Engineer: How does the starting design, an 86-residue minibinder, sit on tRNA (cytidine(34)-2'-O)-methyltransferase from Aeromonadales?

Target: MINIVLYRPQMPQNAGNIIRLSANCGAKLHFVGPLDFFMDDKKMLRAGLDYHEIANLTVHTSFEKFMENMNPKRLIASTIHGTATPSDFSFEDEDFLLFGRETSGLPDEVMQIIPEKFRLRIPMVEKSRCLNLSNAVAVMAYEAWRQLGFIGAKLP

Starting binder: QLKDLGFDFDEFKEFFKEIFSEKAIDKLIDDDDDDDEEVGYNKILFYVIQYFKNQGLSDYVKEHYDDIKKLAKEVREKMKEFYKEQ

Analyst: Every structure and binding outcome here is a computational estimate, and none has been measured. The binder's Ile19 and Ser21 hydrogen-bond to the backbone of a target loop at Leu35, while its Phe16, Phe20, Ala24, Leu28 and Tyr47 gather around target Phe38. From the binder's third helix, Phe46 covers target Met39, Leu57 and Val59, and Gln50, Lys53 and Asn54 bond to the backbone in and beside a target strand.

Engineer: Tell me what p.Phe46Asn+p.Lys62Tyr in the binder does to affinity.

Analyst: Lowers it, in the prediction. The mutant has no reliable placement, so its contacts are unknown. Binder Lys62 only grazes target Tyr51, whereas Phe46 covers a hydrophobic patch that a small, polar asparagine would suit poorly. That makes position 46 the likelier cause, though the replacements aren't separated. The starting design remains our template.

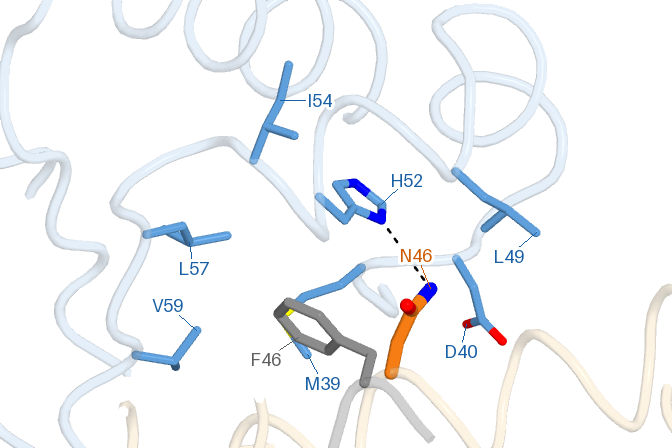
The p.Phe46Asn site near target Met39, Leu57 and Val59, with the old side chain gray, the new one orange and target residues blue. Only one of the repeated predictions is pictured each time, with dashes for its possible hydrogen bonds; the text counts only contacts that most of the models share.

Engineer: True or false: p.Gln50Arg would boost affinity.

Analyst: False; predicted affinity goes down. Binder Gln50 lies against target Thr58 and Val59 and bonds to the backbone of Leu57 and Val59. Its amide can both donate and accept hydrogen bonds, which suits an exposed strand edge. Arginine is longer and its side chain only donates, which may be why this mutant finds no dependable pose.

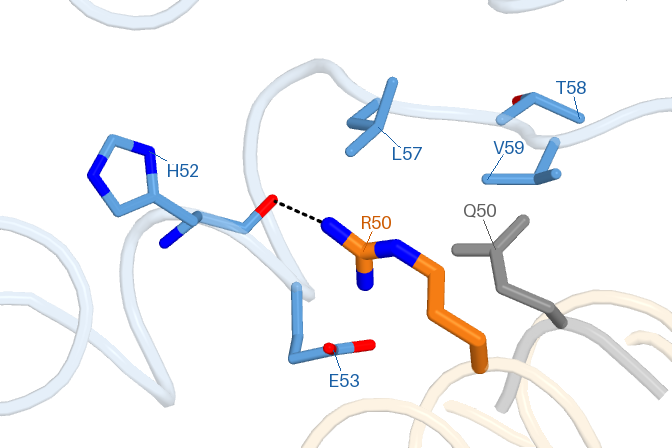
The p.Gln50Arg site with target Leu57, Thr58 and Val59.

Engineer: Say we put p.Asn54Tyr into the binder. Gain, loss, or no real change?

Analyst: A predicted loss. Binder Asn54, one helical turn further on, also bonds to the backbone of target Val59. The mutant's placement is again uncertain, but a bulky ring plausibly cannot reproduce a short amide's bond. The template stays.

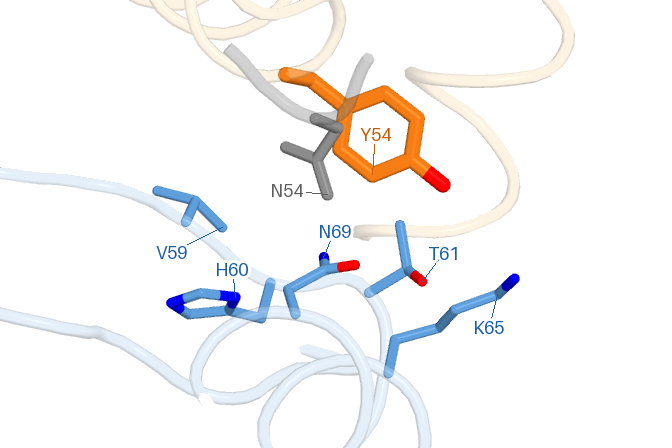
The p.Asn54Tyr site with target Val59, His60 and Asn69.

Engineer: What does p.Lys43Glu do to affinity?

Analyst: Raises it, as modelled. Binder Lys43, in the third helix, just brushes target Leu45. Glutamate rests against both Leu45 and Asp40, and binder Ile49 picks up target Ile54. The closer fit may outweigh an unfavorable feature, the like charge of target Asp41 nearby. This mutant becomes the template.

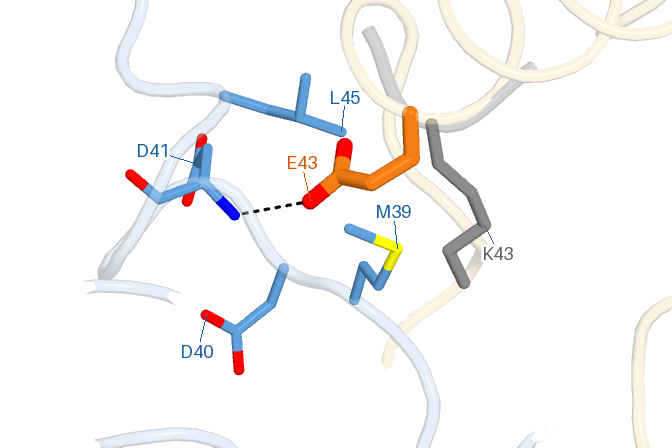
The p.Lys43Glu site with target Asp40, Asp41 and Leu45.

Engineer: True or false: p.Phe20Tyr+p.Ala24Met would strengthen binding.

Analyst: True, computed affinity goes up. In the template, the binder's loop residue Phe20 touches target Phe37 and Phe38; tyrosine keeps Phe38. In the second helix, binder Ala24 meets target Asp36 and Phe37, and methionine extends to Phe38 too, a good partner for a flexible, nonpolar chain.

Binder Glu43 now lies against target Phe38 and Met39 and bonds to the Met39 backbone. Meanwhile, binder Ser21 and Tyr47 each give up a bond to the target backbone, and Ile49 leaves target Ile54. Neither replacement can take the credit alone, and both enter the template.

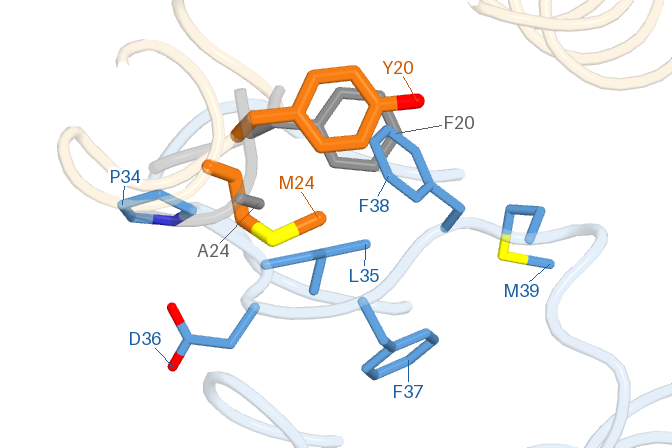
The p.Phe20Tyr+p.Ala24Met sites with target Asp36, Phe37 and Phe38.

Engineer: Suppose we add p.Asp35Glu. Gain, loss, or no real change?

Analyst: No real change is predicted. Binder position 35 lies in an acidic loop, and neither residue keeps in touch with the target. The charge is the same and only the length differs. We keep the template.

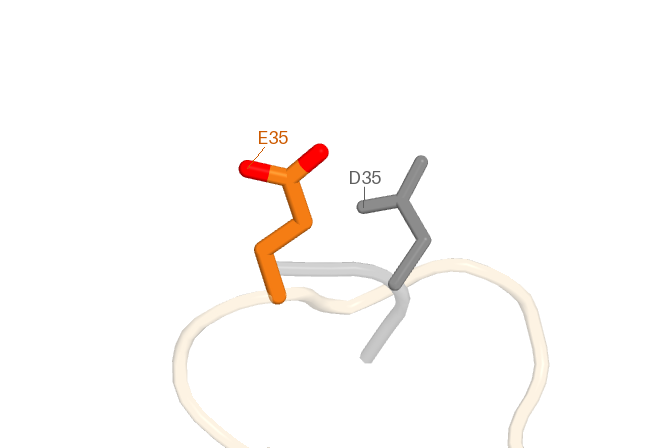
The p.Asp35Glu site, with no target residue close enough to draw.

Engineer: Tell me what p.Asp35Glu+p.Val39Ser does.

Analyst: Leaves predicted affinity about level. Binder position 35 stays clear of the target. Binder Val39, also in a loop, has no lasting contact, and serine merely skims target Asp40. Neither replacement is kept.

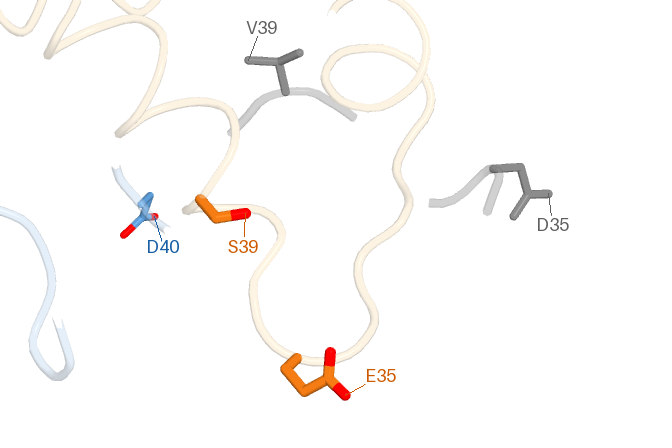
The p.Asp35Glu+p.Val39Ser mutant near target Asp40, with the old binder laid onto the new pose.

Engineer: True or false: p.Val39Ser alone would boost affinity.

Analyst: False; modelled affinity stays level. Serine makes the same glancing approach to target Asp40, apparently too slight to matter. The matching result gives no sign that Glu35 masks an effect in the pair. The template stands.

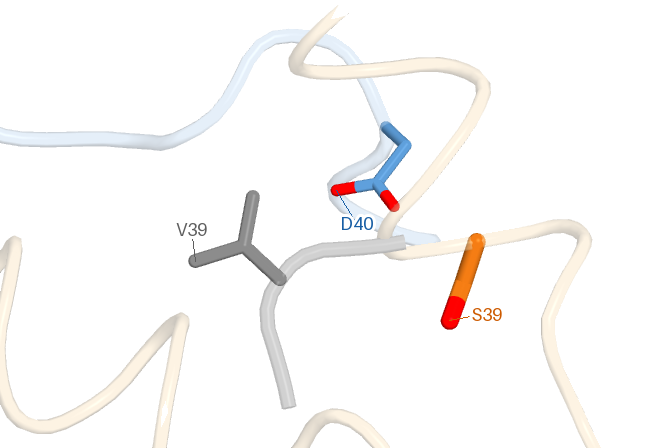
The p.Val39Ser site near target Asp40, with the old binder laid onto the new pose.

Engineer: Say we make p.Glu43Phe. Gain, loss, or no real change?

Analyst: A large predicted loss. Binder Glu43 lies against target Phe38 and Met39 and bonds to the backbone of Met39 and Asp40. Phenylalanine touches Met39 and Asp40, but its ring cannot make those bonds. Binder Tyr20 gains a bond to the target's Met39 backbone, yet binder Ile19, Tyr47 and Asn54 lose their links to target Thr61, Val59 and Asn69, respectively.

Since lysine also does worse here, I infer that this loop favors a hydrogen-bond acceptor for its backbone NH groups. Glu43 stays.

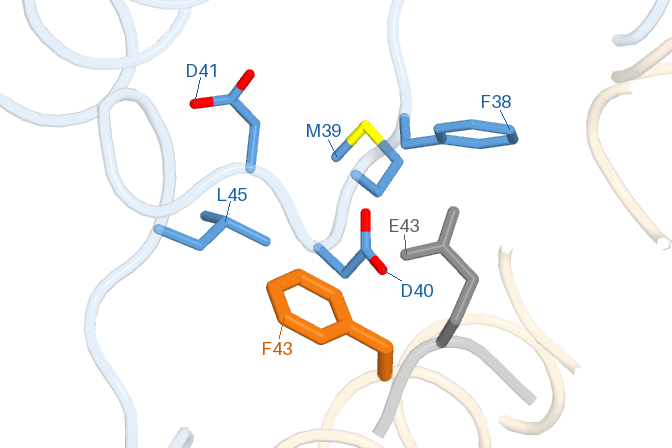
The p.Glu43Phe site with target Phe38, Met39 and Asp40.

Engineer: What does p.Phe15Tyr+p.Tyr20Lys+p.Met24Phe do to affinity?

Analyst: Lowers it sharply, by the prediction. Binder position 15, in the first helix, touches target Thr61 with either ring. Lys20 bonds to the backbone of target Phe37 but gives up tyrosine's contact with Phe38. Phe24 keeps target Phe38 while losing methionine's contacts with Asp36 and Phe37. Binder Leu28 also leaves target Phe38, and binder Asn54 loses its bond to target Asn69.

Thinner nonpolar cover over the target's aromatic loop is a reasonable explanation, though no single replacement can be blamed. All are dropped.

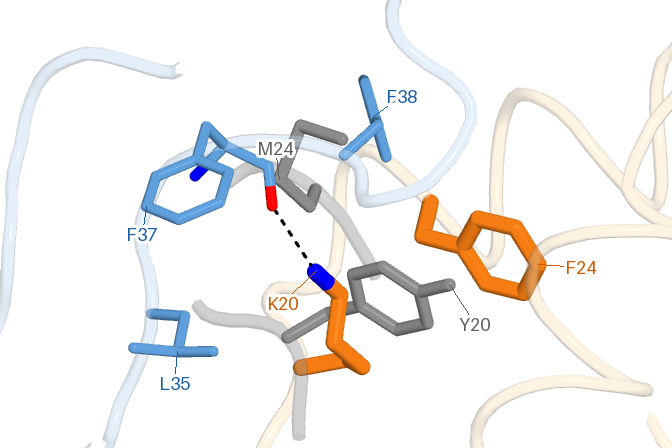
The p.Tyr20Lys+p.Met24Phe sites with target Leu35, Phe37 and Phe38, with the old binder laid onto the new pose.

Engineer: True or false: p.Ile19Tyr would raise affinity.

Analyst: False; expected affinity falls. Binder Ile19, in the first helix, pairs backbone to backbone with target Leu35 and rests on Val59 and Thr61. Tyrosine keeps all that and adds His60, and binder Gly40 gains a bond to target Asp40. However, binder Phe15 leaves target Thr61, Tyr47 leaves Val59, and Gln50 loses its bond to Leu57. The rigid ring may push neighboring residues off the strand, so we keep isoleucine.

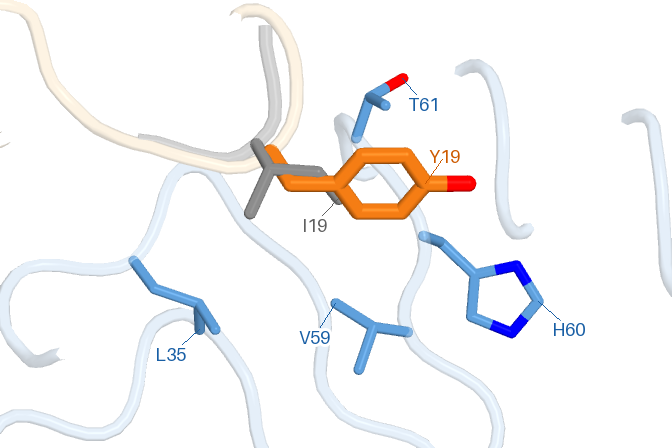
The p.Ile19Tyr site with target Leu35, Val59, His60 and Thr61.

Engineer: Suppose we introduce p.Phe46Tyr. Gain, loss, or no real change?

Analyst: A steep loss, as computed. Binder Phe46 sits among target Met39, Ile54, Leu57 and Val59. Tyrosine retains them and reaches Leu49, while binder Lys62 settles against target Tyr51, so the contacts alone don't explain the drop. Possibly the hydroxyl is buried in a hydrophobic patch without a partner to replace water. Phe46 stays.

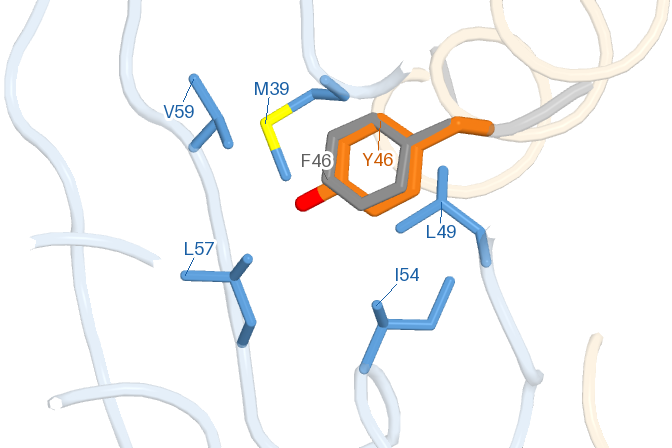
The p.Phe46Tyr site with target Met39, Leu49, Ile54, Leu57 and Val59.

Engineer: Tell me what p.Ile19Met does to affinity.

Analyst: Leaves it essentially unchanged in the prediction. Methionine preserves isoleucine's backbone pairing with target Leu35 and its contacts with Val59 and Thr61. It reaches His60 as tyrosine does, but costs no contacts elsewhere. A flexible chain seems to fit where a ring is awkward, while touching His60 brings no evident benefit. The template keeps Ile19.

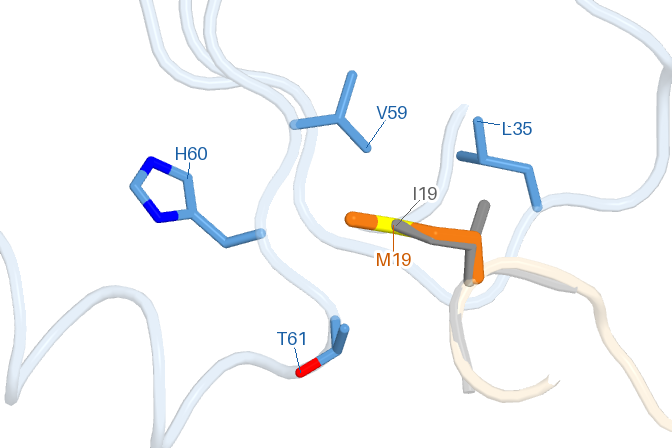
The p.Ile19Met site with target Leu35, Val59, His60 and Thr61.

Engineer: True or false: p.Glu18Thr would improve binding.

Analyst: False; predicted affinity drops steeply. Binder position 18, in the first helix, touches target Thr61 either way. The differences lie elsewhere: binder Ser21 regains its bond to target Leu35, but binder Ile19 loses target Thr61, Tyr47 loses Val59, and Glu43 loses its bond to the Asp40 backbone. Threonine is short, branched and less suited to helices, so it may shift how the binder sits. Glu18 stays.

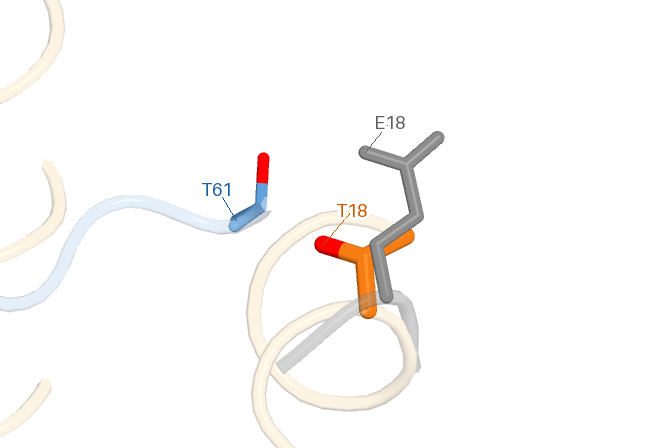
The p.Glu18Thr site with target Thr61.

Engineer: Say we combine p.Asp26Met+p.Val39Ser+p.Glu77Lys. Gain, loss, or no real change?

Analyst: A predicted gain, and one the contacts don't explain. These binder positions lie in the second helix, a loop and the fourth helix, and none holds a contact with the target before or after. The mutant is less negatively charged, which could affect its own fold or its approach to the target's acidic residues, but that is conjecture. Ser39 alone is neutral, and the other replacements aren't tested singly. The whole set joins the template.

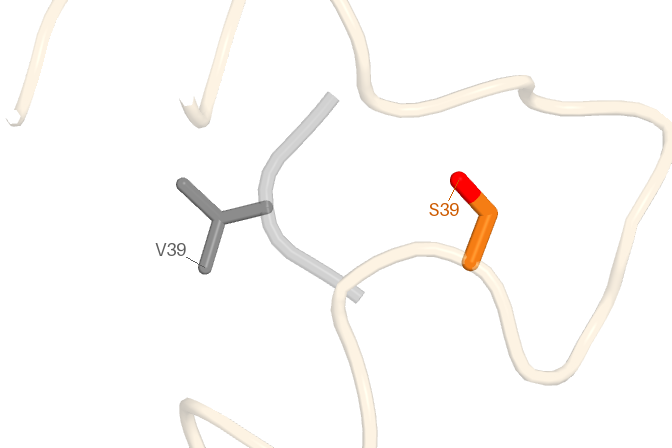
The p.Val39Ser site, with the old binder laid onto the new pose and no target residue close enough to draw.

Engineer: What does p.Asp35Glu do on this template?

Analyst: Leaves computed affinity much the same. Binder position 35 still makes no sustained contact as aspartate or glutamate, so the extra length appears to have nothing to reach. The template is unchanged.

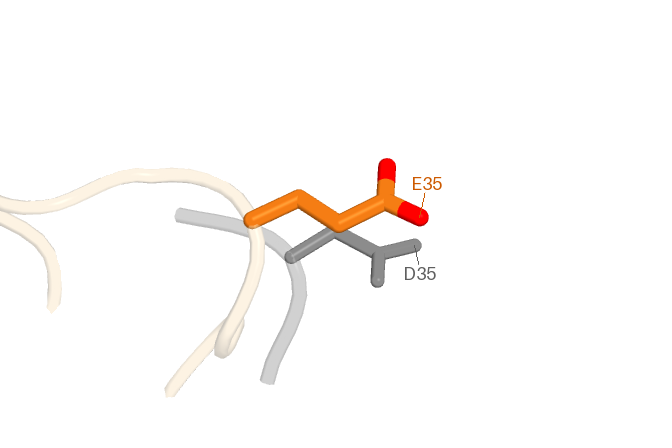
The p.Asp35Glu site on the updated template, with no target residue close enough to draw.

Engineer: Which design comes out best overall?

Analyst: The current template, carrying p.Phe20Tyr+p.Ala24Met+p.Asp26Met+p.Val39Ser+p.Lys43Glu+p.Glu77Lys. It is predicted to bind far better than the start, and its interface is modelled with confidence.

Final binder: QLKDLGFDFDEFKEFFKEIYSEKMIMKLIDDDDDDDEESGYNEILFYVIQYFKNQGLSDYVKEHYDDIKKLAKEVRKKMKEFYKEQ

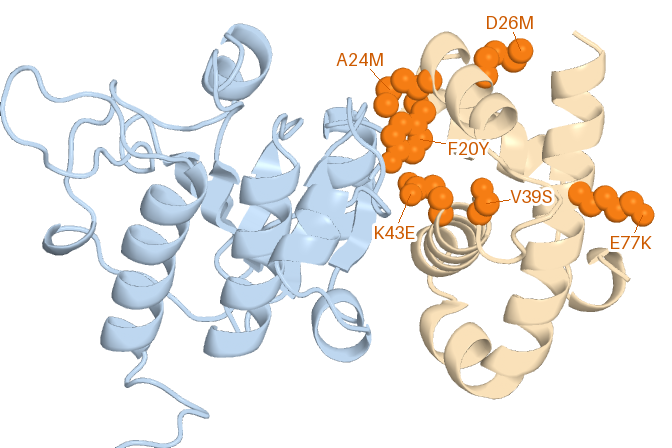
The whole final complex, with the target pale blue, the binder pale orange and side chains that differ from the start as orange spheres.

Engineer: So what does this target want from a binder?

Analyst: The predictions favor nonpolar cover combined with hydrogen bonds to exposed backbone. On the target's loop, binder Tyr20, Met24 and Leu28 enclose Phe38, with Tyr20 and Met24 also meeting Phe37, though their individual contributions are unresolved. Binder position 43 does best with glutamate, bonding to the backbone of target Met39 and Asp40.

Along the target's strand, they favor phenylalanine at binder position 46 over the hydrophobic patch, flanked by Tyr47, with the amides of Gln50 and Asn54 and the amine of Lys53 meeting backbone. Near target Thr61, they favor glutamate at binder position 18, which hydrogen-bonds to it in the final model, and isoleucine or methionine at 19.

They argue against tyrosine at binder positions 19, 46 or 54, arginine at 50, threonine at 18, lysine or phenylalanine at 43, and thinning the cover around target Phe38. The replacements at binder loop positions 35 and 39 do little alone. Touching more target residues is no guarantee of better predicted binding; what the models seem to favor is a side chain that matches the local chemistry and leaves its neighbors in place.